Side-chain changes in a nanobody against a glycosyl hydrolase family 31 protein

We began with a nanobody of 122 residues that had no settled place on its target: the modelling could not say with confidence how the two fitted together. That target was a glycosyl hydrolase family 31 C-terminal domain-containing protein from Euteleostomi, possibly just one domain of it. Every structure and verdict here came from computation, and no affinity was measured.

The target sequence: MQFSIPPWLYDKEVVEIAQKFTELHESLVAPLLLELAGEVTDTGDPIIRPIWWISPRDAATHRIDSQFLIGDTLMVAPVLEMGKQERDVYLPAGKWRSYKGELFEKTPVLLTDYPVDLDEVAYFLWVS

The starting nanobody: EVQLLESGGGEVQPGGSLRLSCAASGFTGIVLFESWYRQAPGKQREWVSVIDINGYTRYAESVKGRFTISRDNAKNTLYLQMSSLRAEDTAVYYCTSLELHRDYGGEYDDYWGQGTLVTVKP

Modelled complex:
């Protein structure tokens, strides 16, 4: 399999997780989708993107298929294993605010065993 | 211009209660969530709680069951009801907000208030 095509752009599981995430967080995602719909018309860029999209020179992002972007600014890090309440989260360079309101400025960083409650999907917003 | 103004801090005995307020003004976009942070002397800022646009709330484990975040949309005011206060809750408390601007690119802007001091004394 060639590594030039990101595998999760075609991964049914990622699309399903993104759809469920959007339904659960409509107030967060709907305004962003309206802005992205205009960009898709102009540029052809996908709405759901791999995390290397914003950090293409960061080799650590090239192997991550369990995190994805909606646009440039909303990164989703779902817990993929049923019953788990943590996952590792990679934050590329930038200033990120977690869904809990936590601020991460010393990036890039790997958050090991980042806690996520069973009824949550972790997400991170790139802030100016 | 966005302004966040905290109030309600003060001195309290262990086991006591305080209610913090954060009056907000000047937003032109969509406020996605509002949070409380705190910073004890000599320590890094620590997240405390968040409420999102839908009213869903989350808490740091250290404050679960003791603190309640709420929001009065009519007054544009965020609250933190603190109870069963402990010495380790002594800190400057900050309110924060995250705004999404609709007009260009979907930028998220992060705003911080000036802080209000809470002191829990023995």
């Amino acid at each position: 399999m060639q590594f030039s095509i990101p595998p999760w752009l075609y991964d049914k599981e990622v699309v399903e997780i993104a759809q469920k995430f959007t339904e659960l967080h409509e107030s967060l995602v709907a305004p962003l989708l309206l802005e992205l719909a205009g960009e898709v018309t102009d540029t052809g860029d996908p709405i759901i993107r791999p995390i290397w999209w914003i950090s293409p020179r960061d080799a650590a992002t090239h192997r991550i298929d369990s995190q994805f972007l909606i646009g440039d600014t909303l990164m989703v890090a779902p817990v993929l294993e049923m019953g788990k309440q943590e996952r590792d989260v990679y934050l590329p360079a930038g200033k990120w605010r977690s869904y809990k309101g936590e601020l991460f400025e010393k990036t890039p960083v790997l958050l090991t065993d980042y806690p996520v409650d069973l009824d949550e999907v972790a997400y991170f917003l790139w802030v100016s | 211009e966005v302004q966040l103004l905290e109030s309600g801090g003060g001195e309290v005995q262990p086991g006591g209660s305080l209610r913090l307020s954060c009056a907000a003004s000047g937003f032109t976009g969509i406020v996605l969530f509002e949070s409380w942070y705190r910073q004890a002397p000599g320590k890094q800022r620590e997240w405390v709680s968040v409420i999102d646009i839908n009213g869903y709330t989350r808490y740091a484990e250290s404050v679960k069951g003791r603190f309640t975040i709420s929001r009065d949309n009519a007054k544009n005011t965020l609250y933190l009801q603190m109870s069963s206060l402990r010495a380790e809750d002594t800190a400057v408390y900050y309110c924060t907000s995250l705004e999404l601007h609709r007009d260009y690119g979907g930028e998220y802007d992060d705003y911080w208030g000036q802080g209000t001091l809470v002191t829990v004394k023995p």

Residues were numbered sequentially along each chain, without an antibody numbering scheme. Each candidate was made from the best design so far, the incumbent, and judged against it. The nanobody's three binding loops go by CDR1, CDR2 and CDR3.

1. The first candidate carried F33T, which replaced an aromatic ring in CDR1 with a small, polar side chain. With the starting pose uncertain, we could not say what F33 touched. The mutation was predicted to be harmful. The candidate could not be placed reliably either, so there were no contacts to explain the result.

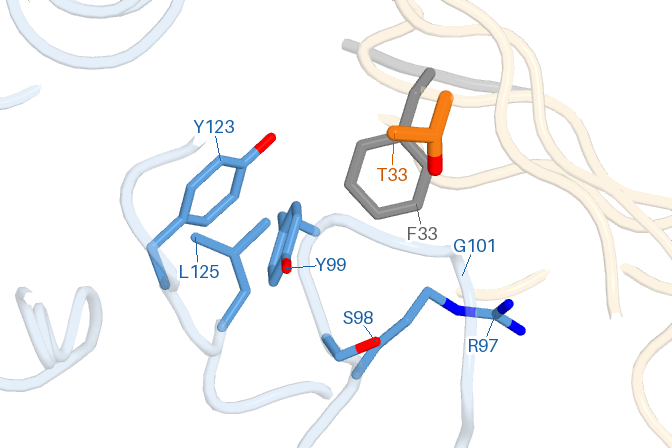
F33T near target R97, Y123 and L125, with the old side chain in gray, the new one in orange and the target's residues in blue. Dashes in these pictures mark polar contacts in a single prediction; the text follows the consensus of the predictions, so the two can differ.

2. In CDR3, L98F exchanged a leucine, whose partners were likewise unknown, for a larger and more rigid hydrophobic residue. The prediction was that this was harmful, and the starting design remained the incumbent. The pose was still unresolved, which left the cause open.

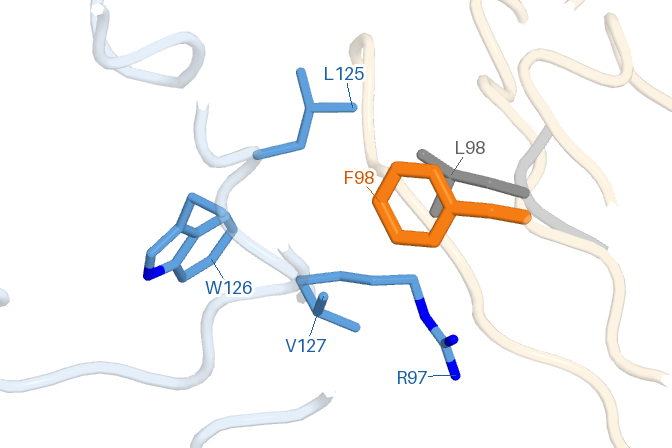
L98F beside target R97, L125, W126 and V127.

3. N54D turned an amide in CDR2 into a negatively charged carboxylate of nearly the same shape. No contacts could be assigned to N54. This mutation was predicted to be very helpful, and the candidate became the incumbent. The nanobody now had a credible pose, with D54 hydrogen bonded to S27 on a target helix. A carboxylate accepts hydrogen bonds more strongly than an amide and may have anchored the loop, although that contact alone hardly explained so large a gain.

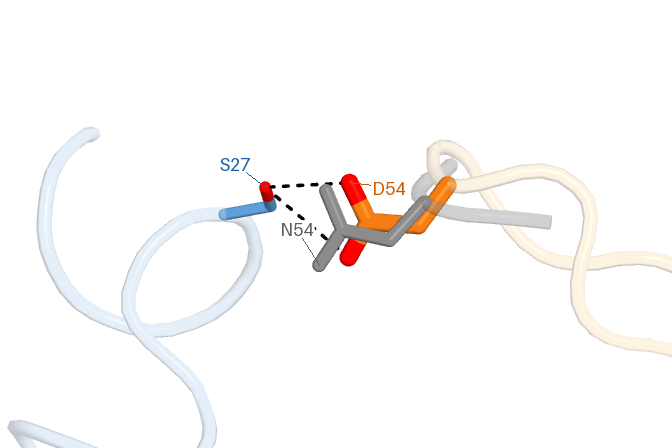
N54D next to target S27.

4. With a pose in hand, we could see that D110 in CDR3 formed a salt bridge with target R97 and rested against target V127. D110E kept the charge and added a methylene group. It was predicted to be severely harmful, and the incumbent stayed. The nanobody no longer had a dependable placement. Perhaps the longer acid fitted poorly in this version of the binder, but no contacts were available to test that idea.

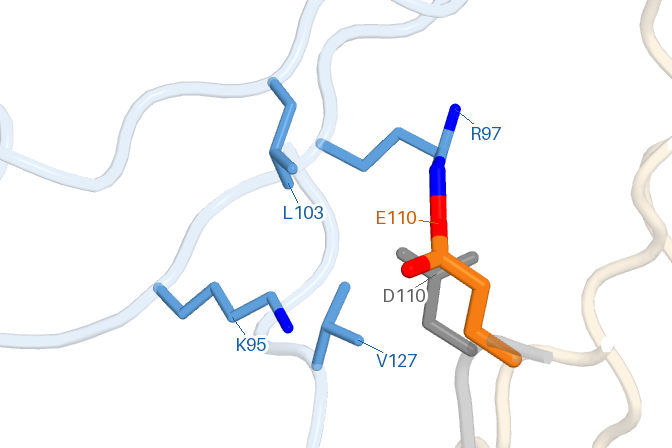
D110E among target K95, R97, L103 and V127.

5. D103V removed an acid from CDR3. The aspartate had hydrogen bonded through its backbone to target E35, while holding its own negative charge close to that glutamate. The change came out as harmful in the prediction. Valine lay against E35, and some contacts appeared in the other loops, but binder G106 lost its hydrogen bond to target T73, and binder Y108 lost its bonding to target S128. Valine branches close to the backbone, and it plausibly distorted the loop at a cost greater than any relief from repulsion.

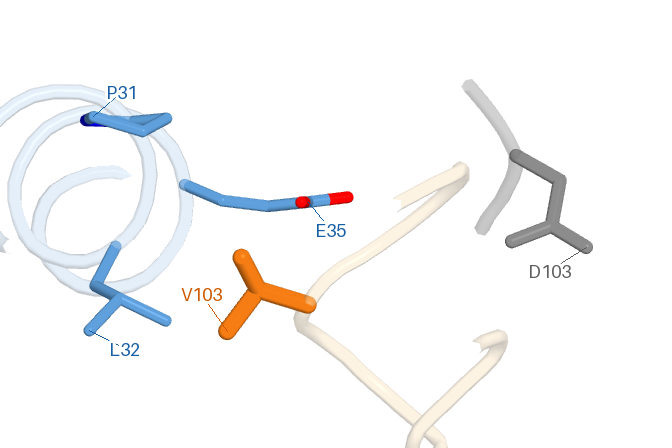
D103V near target P31, L32 and E35, with the old binder laid onto the new pose.

6. Back in CDR1, F33M put a flexible methionine in place of the ring, which in the incumbent leaned on target Y123 and L125. This was predicted to be helpful, and it was carried forward with N54D. M33 lay against target R97, and binder D103 no longer sat close to the like charge of target E35. Recall that threonine had fared poorly here, though in the starting design. One reading was that this position suited a fairly long, nonpolar side chain, preferably one that could bend.

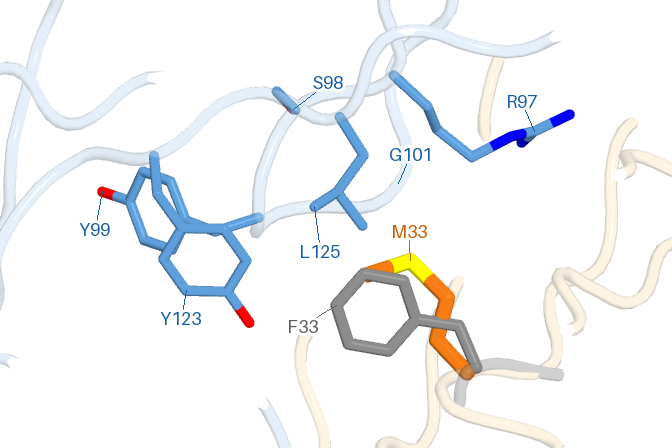
F33M with target R97, S98, Y123 and L125 around it.

7. I30L moved the branch point of a CDR1 side chain that sat against target P31, leaving its size unchanged. The candidate fell behind, its mutation predicted to be harmful. Leucine still reached P31, and CDR2 gained contacts around target H25, S27 and L28. However, binder W47, L100 and D110 drew away from target G101, P31 and V127, respectively. The altered shape may have tipped the nanobody toward one edge of the site at the expense of the rest.

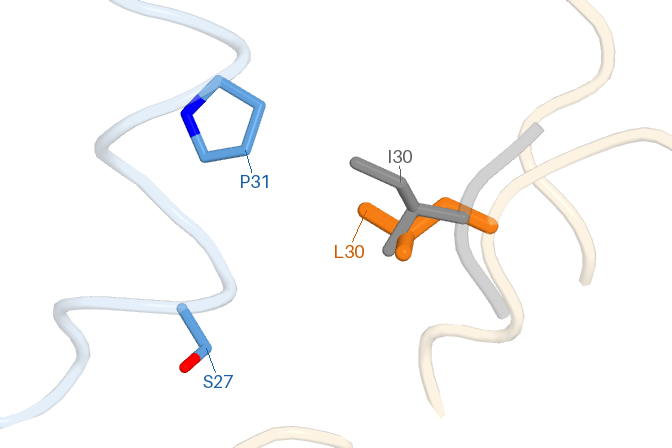
I30L beside target S27 and P31.

8. D110E came up again, now in an incumbent containing M33. As before, the aspartate paired with target R97 and touched target V127. This time the mutation was predicted to be harmless, leaving things about level, and the incumbent was retained. Glutamate preserved those contacts and added a salt bridge to target K95, with no evident benefit. Notice that the same mutation had now given very different results, which suggested that tolerance for the longer acid depended on the rest of the binder.

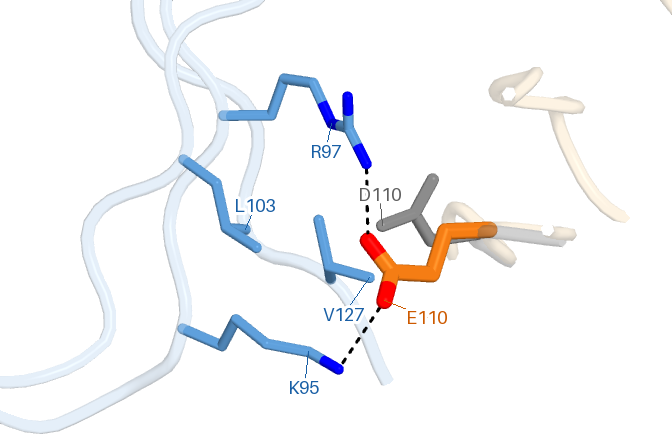
D110E shown with target K95, R97, L103 and V127.

9. G106Y placed a large aromatic side chain on a CDR3 glycine whose backbone hydrogen bonded to target T73. The predicted effect was harmful. Tyrosine settled against target P31, L32 and E35 and bonded to the backbone of P31 and L32, but the T73 bond disappeared, and binder L100 lost its hold on P31 and L32. The ring seemed to have won its place on the helix by displacing a leucine that already served there.

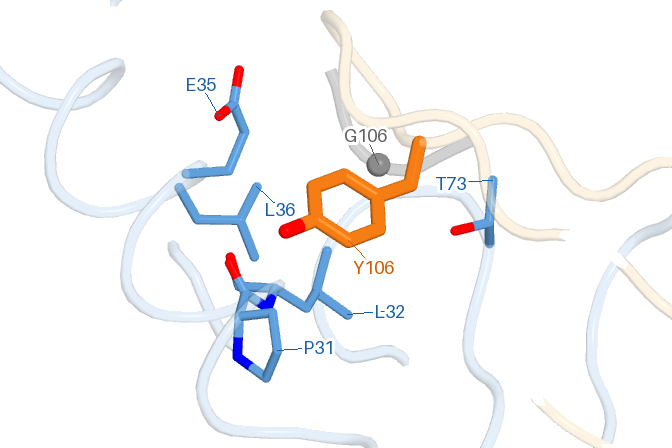
G106Y near target P31, L32, E35 and T73.

10. The neighbouring glycine only grazed target E35, L36 and E39, and G105Y gave it the same bulky side chain. This was predicted to be harmful as well. Y105 pressed against E35, while binder I30 parted from target P31 and binder L100 from target L32. A ring against a charged glutamate was probably poor compensation for that nonpolar packing, and the loop may also have needed glycine's flexibility.

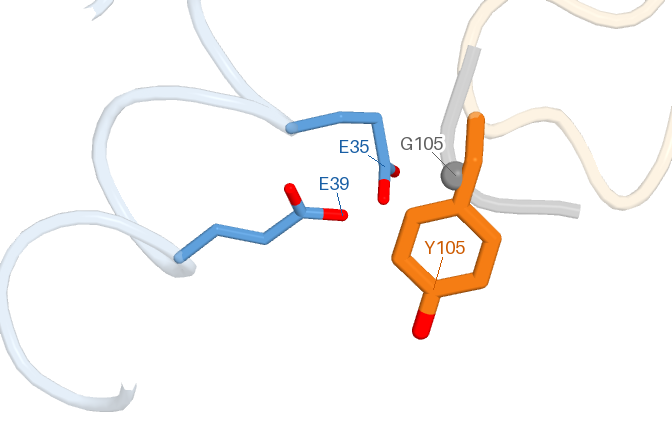
G105Y alongside target E35 and E39.

11. R102Y replaced a CDR3 arginine, then in only glancing contact with target E35, with an uncharged aromatic residue. The modelling marked it as harmful. Tyrosine merely brushed target P31 and E35, and binder L100 again lost target L32. The likely cost was the removal of a positive charge near an acidic stretch of helix, with little packing offered in return.

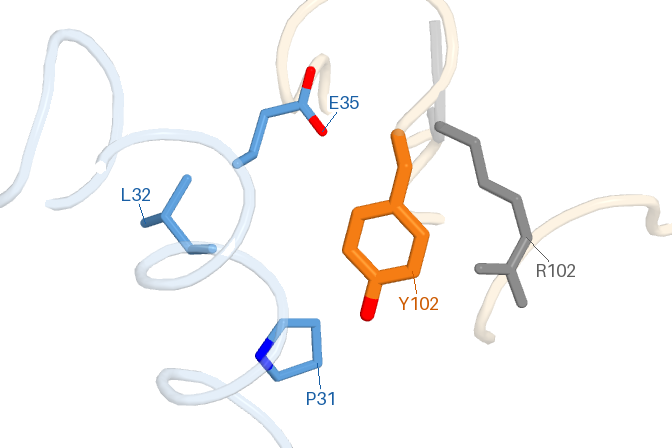
R102Y near target P31, L32 and E35.

12. In CDR2, R58 lay along target K100 and formed salt bridges with target D117 and E120. R58L substituted a shorter, purely hydrophobic side chain. It was predicted to be harmful, so arginine stayed. Leucine made contact with target Y99 and K100 but could not pair with the acids. This part of the target apparently favored a side chain that supplied both an aliphatic stem and a positive tip.

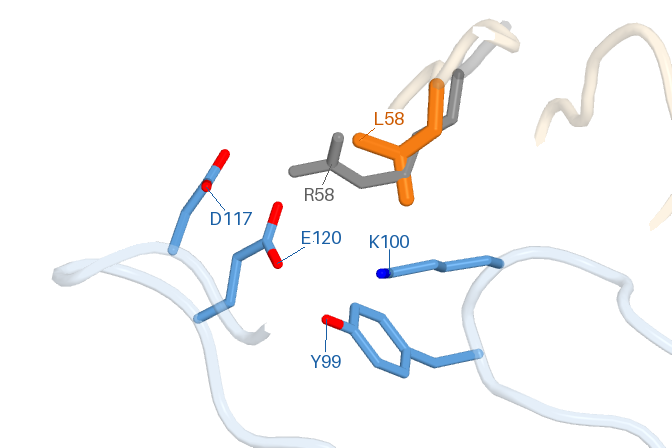
R58L among target Y99, K100, D117 and E120.

13. L98V shortened a CDR3 side chain that nestled against R97, L125 and V127 on the target's strands. The mutation was predicted to be helpful, giving a new incumbent with F33M/N54D/L98V. Valine kept R97 and V127 and gave up L125, so added contact could not account for the gain. Since the larger phenylalanine had done poorly in the starting design, a reasonable inference was that space here was limited and a compact residue fitted more comfortably.

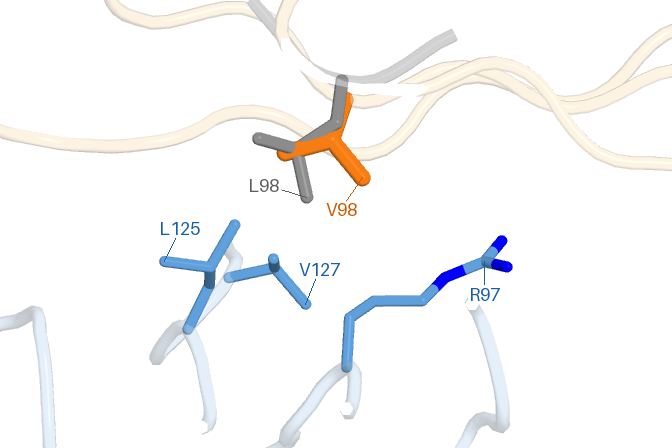
L98V beside target R97, L125 and V127.

14. D110I put a branched hydrocarbon in place of the acid that bridged to target R97 and touched target V127. The prediction was strongly harmful. Isoleucine made contact with target R97, L103 and V127, binder S35 picked up a hydrogen bond to R97, and binder Y108 reached target W126. But the salt bridge was gone, and binder V98 lost V127. Extra packing and a neutral hydrogen bond seemed unable to replace a negative charge beside that arginine.

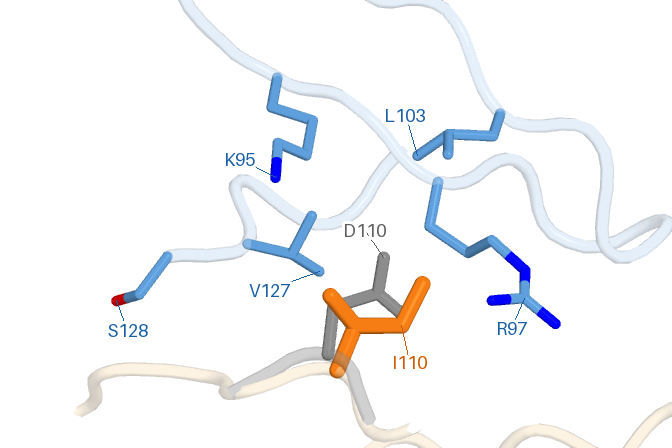
D110I with target K95, R97, L103 and V127 nearby.

15. Y56R introduced a positive charge in CDR2, where the tyrosine had scarcely reached target E120. It was predicted to be harmless, with no appreciable change, and it was not carried forward. The arginine hydrogen bonded to the backbone of target L24 and made no salt bridge with E120. Elsewhere, binder M33 gained target Y123 while binder V50 lost target G101. This looked like a peripheral position, where small gains and losses cancelled.

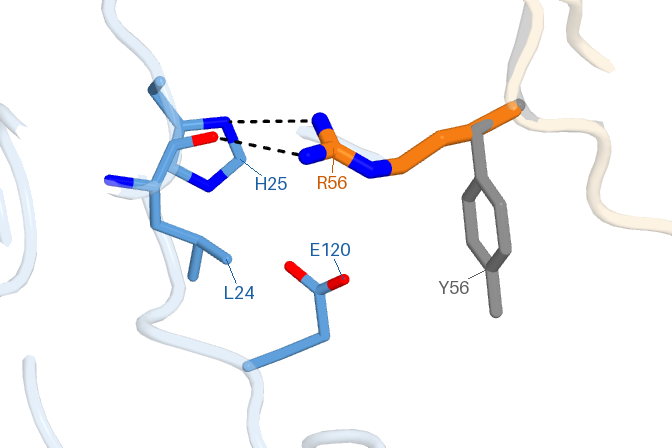
Y56R near target L24, H25 and E120.

16. D110W brought the largest aromatic side chain to the aspartate's place beside target R97 and V127. It was predicted to be harmful by a wide margin. Tryptophan lay on target L103 and V127 and bonded to the backbone of target S128. Binder M33 and D52 also engaged target Y123, and binder S35 bonded to R97. Yet, as with isoleucine, the salt bridge was missing, which again pointed to charge pairing as this position's main contribution.

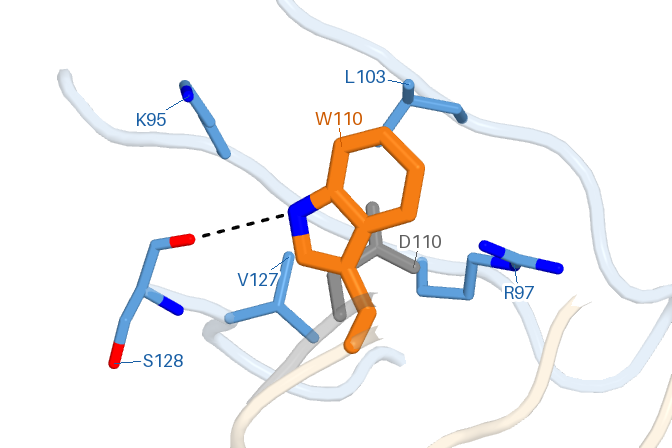
D110W among target R97, L103, V127 and S128.

17. G105Y returned, this time with V98 present, at the glycine that skimmed target E35, L36 and E39. Once more the predicted effect was harmful. Tyrosine now touched target P31 and E35, and its backbone bonded to E35. Meanwhile, binder I30 lost P31, and binder W47 and V50 both lost target G101. In either background, bulk here appeared to lever other parts of the nanobody off the surface.

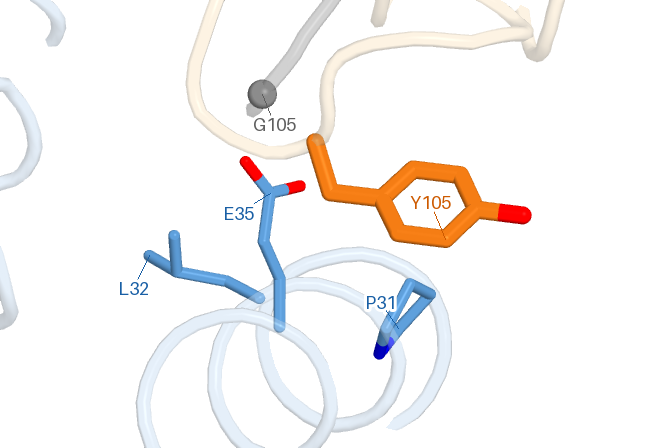
G105Y near target P31, L32 and E35, with the old binder superimposed on the new pose.

18. D103K reversed the charge of the CDR3 residue whose backbone bonded to target E35. The reversal was predicted to be harmless, essentially a tie, and the incumbent held. Lysine kept the backbone bond without forming a salt bridge, and binder M33 gained a contact with target Y99. Taken with the earlier valine, this suggested that the loop's shape mattered more here than its charge.

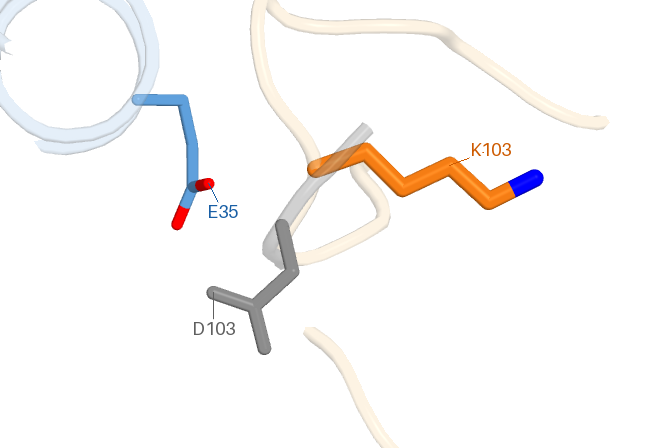
D103K next to target E35.

The best design overall was therefore candidate 13, carrying F33M/N54D/L98V. It ranked far above the start in the predictions, and its interface was modelled with confidence.

Its sequence: EVQLLESGGGEVQPGGSLRLSCAASGFTGIVLMESWYRQAPGKQREWVSVIDIDGYTRYAESVKGRFTISRDNAKNTLYLQMSSLRAEDTAVYYCTSVELHRDYGGEYDDYWGQGTLVTVKP

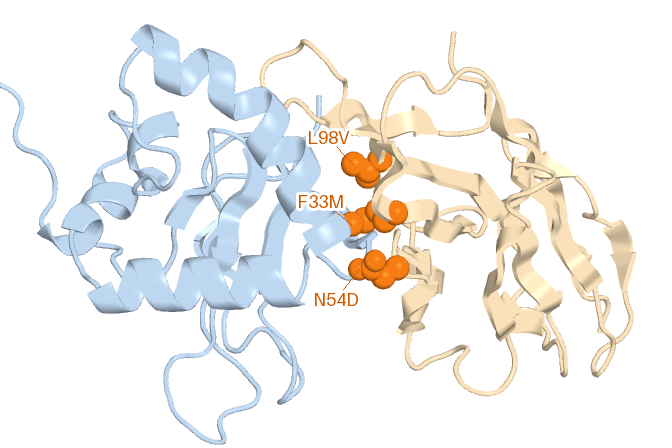
The whole final complex, with the target in pale blue, the binder in pale orange and the side chains that differ from the start as orange spheres.

So what did this target want from a binder? On its strands, the predictions favored an acid at binder position 110 facing target R97, with aspartate more dependable than glutamate, and a compact valine at 98 against target R97 and V127. Methionine was preferred at 33, although it had no clear contact in the final model. Along the target's helical surface, they favored aspartate at 54 for target S27, isoleucine at 30 for target P31, and arginine at 102, which paired with target E35 in the final model. Arginine at 58 suited the target's acidic D117 and E120.

Other binder residues supported the modelled interface without being varied. L100 covered target P31 and L32, while Y108 lay across target T73, L125 and V127 and bonded to S128. From the framework, W47 rested on target K100, G101 and E102, and R45 paired with target E105.

The predictions argued against trading salt bridges for hydrophobic contact at binder positions 58 and 110, placing a ring at 98 or a valine at 103, and replacing the glycines at 105 and 106 with tyrosine. Positions 56 and 103 tolerated a positive charge without profiting from it. Overall, the predictions favored modest side-chain changes that preserved the charge pairs and left the nonpolar packing on the helix undisturbed.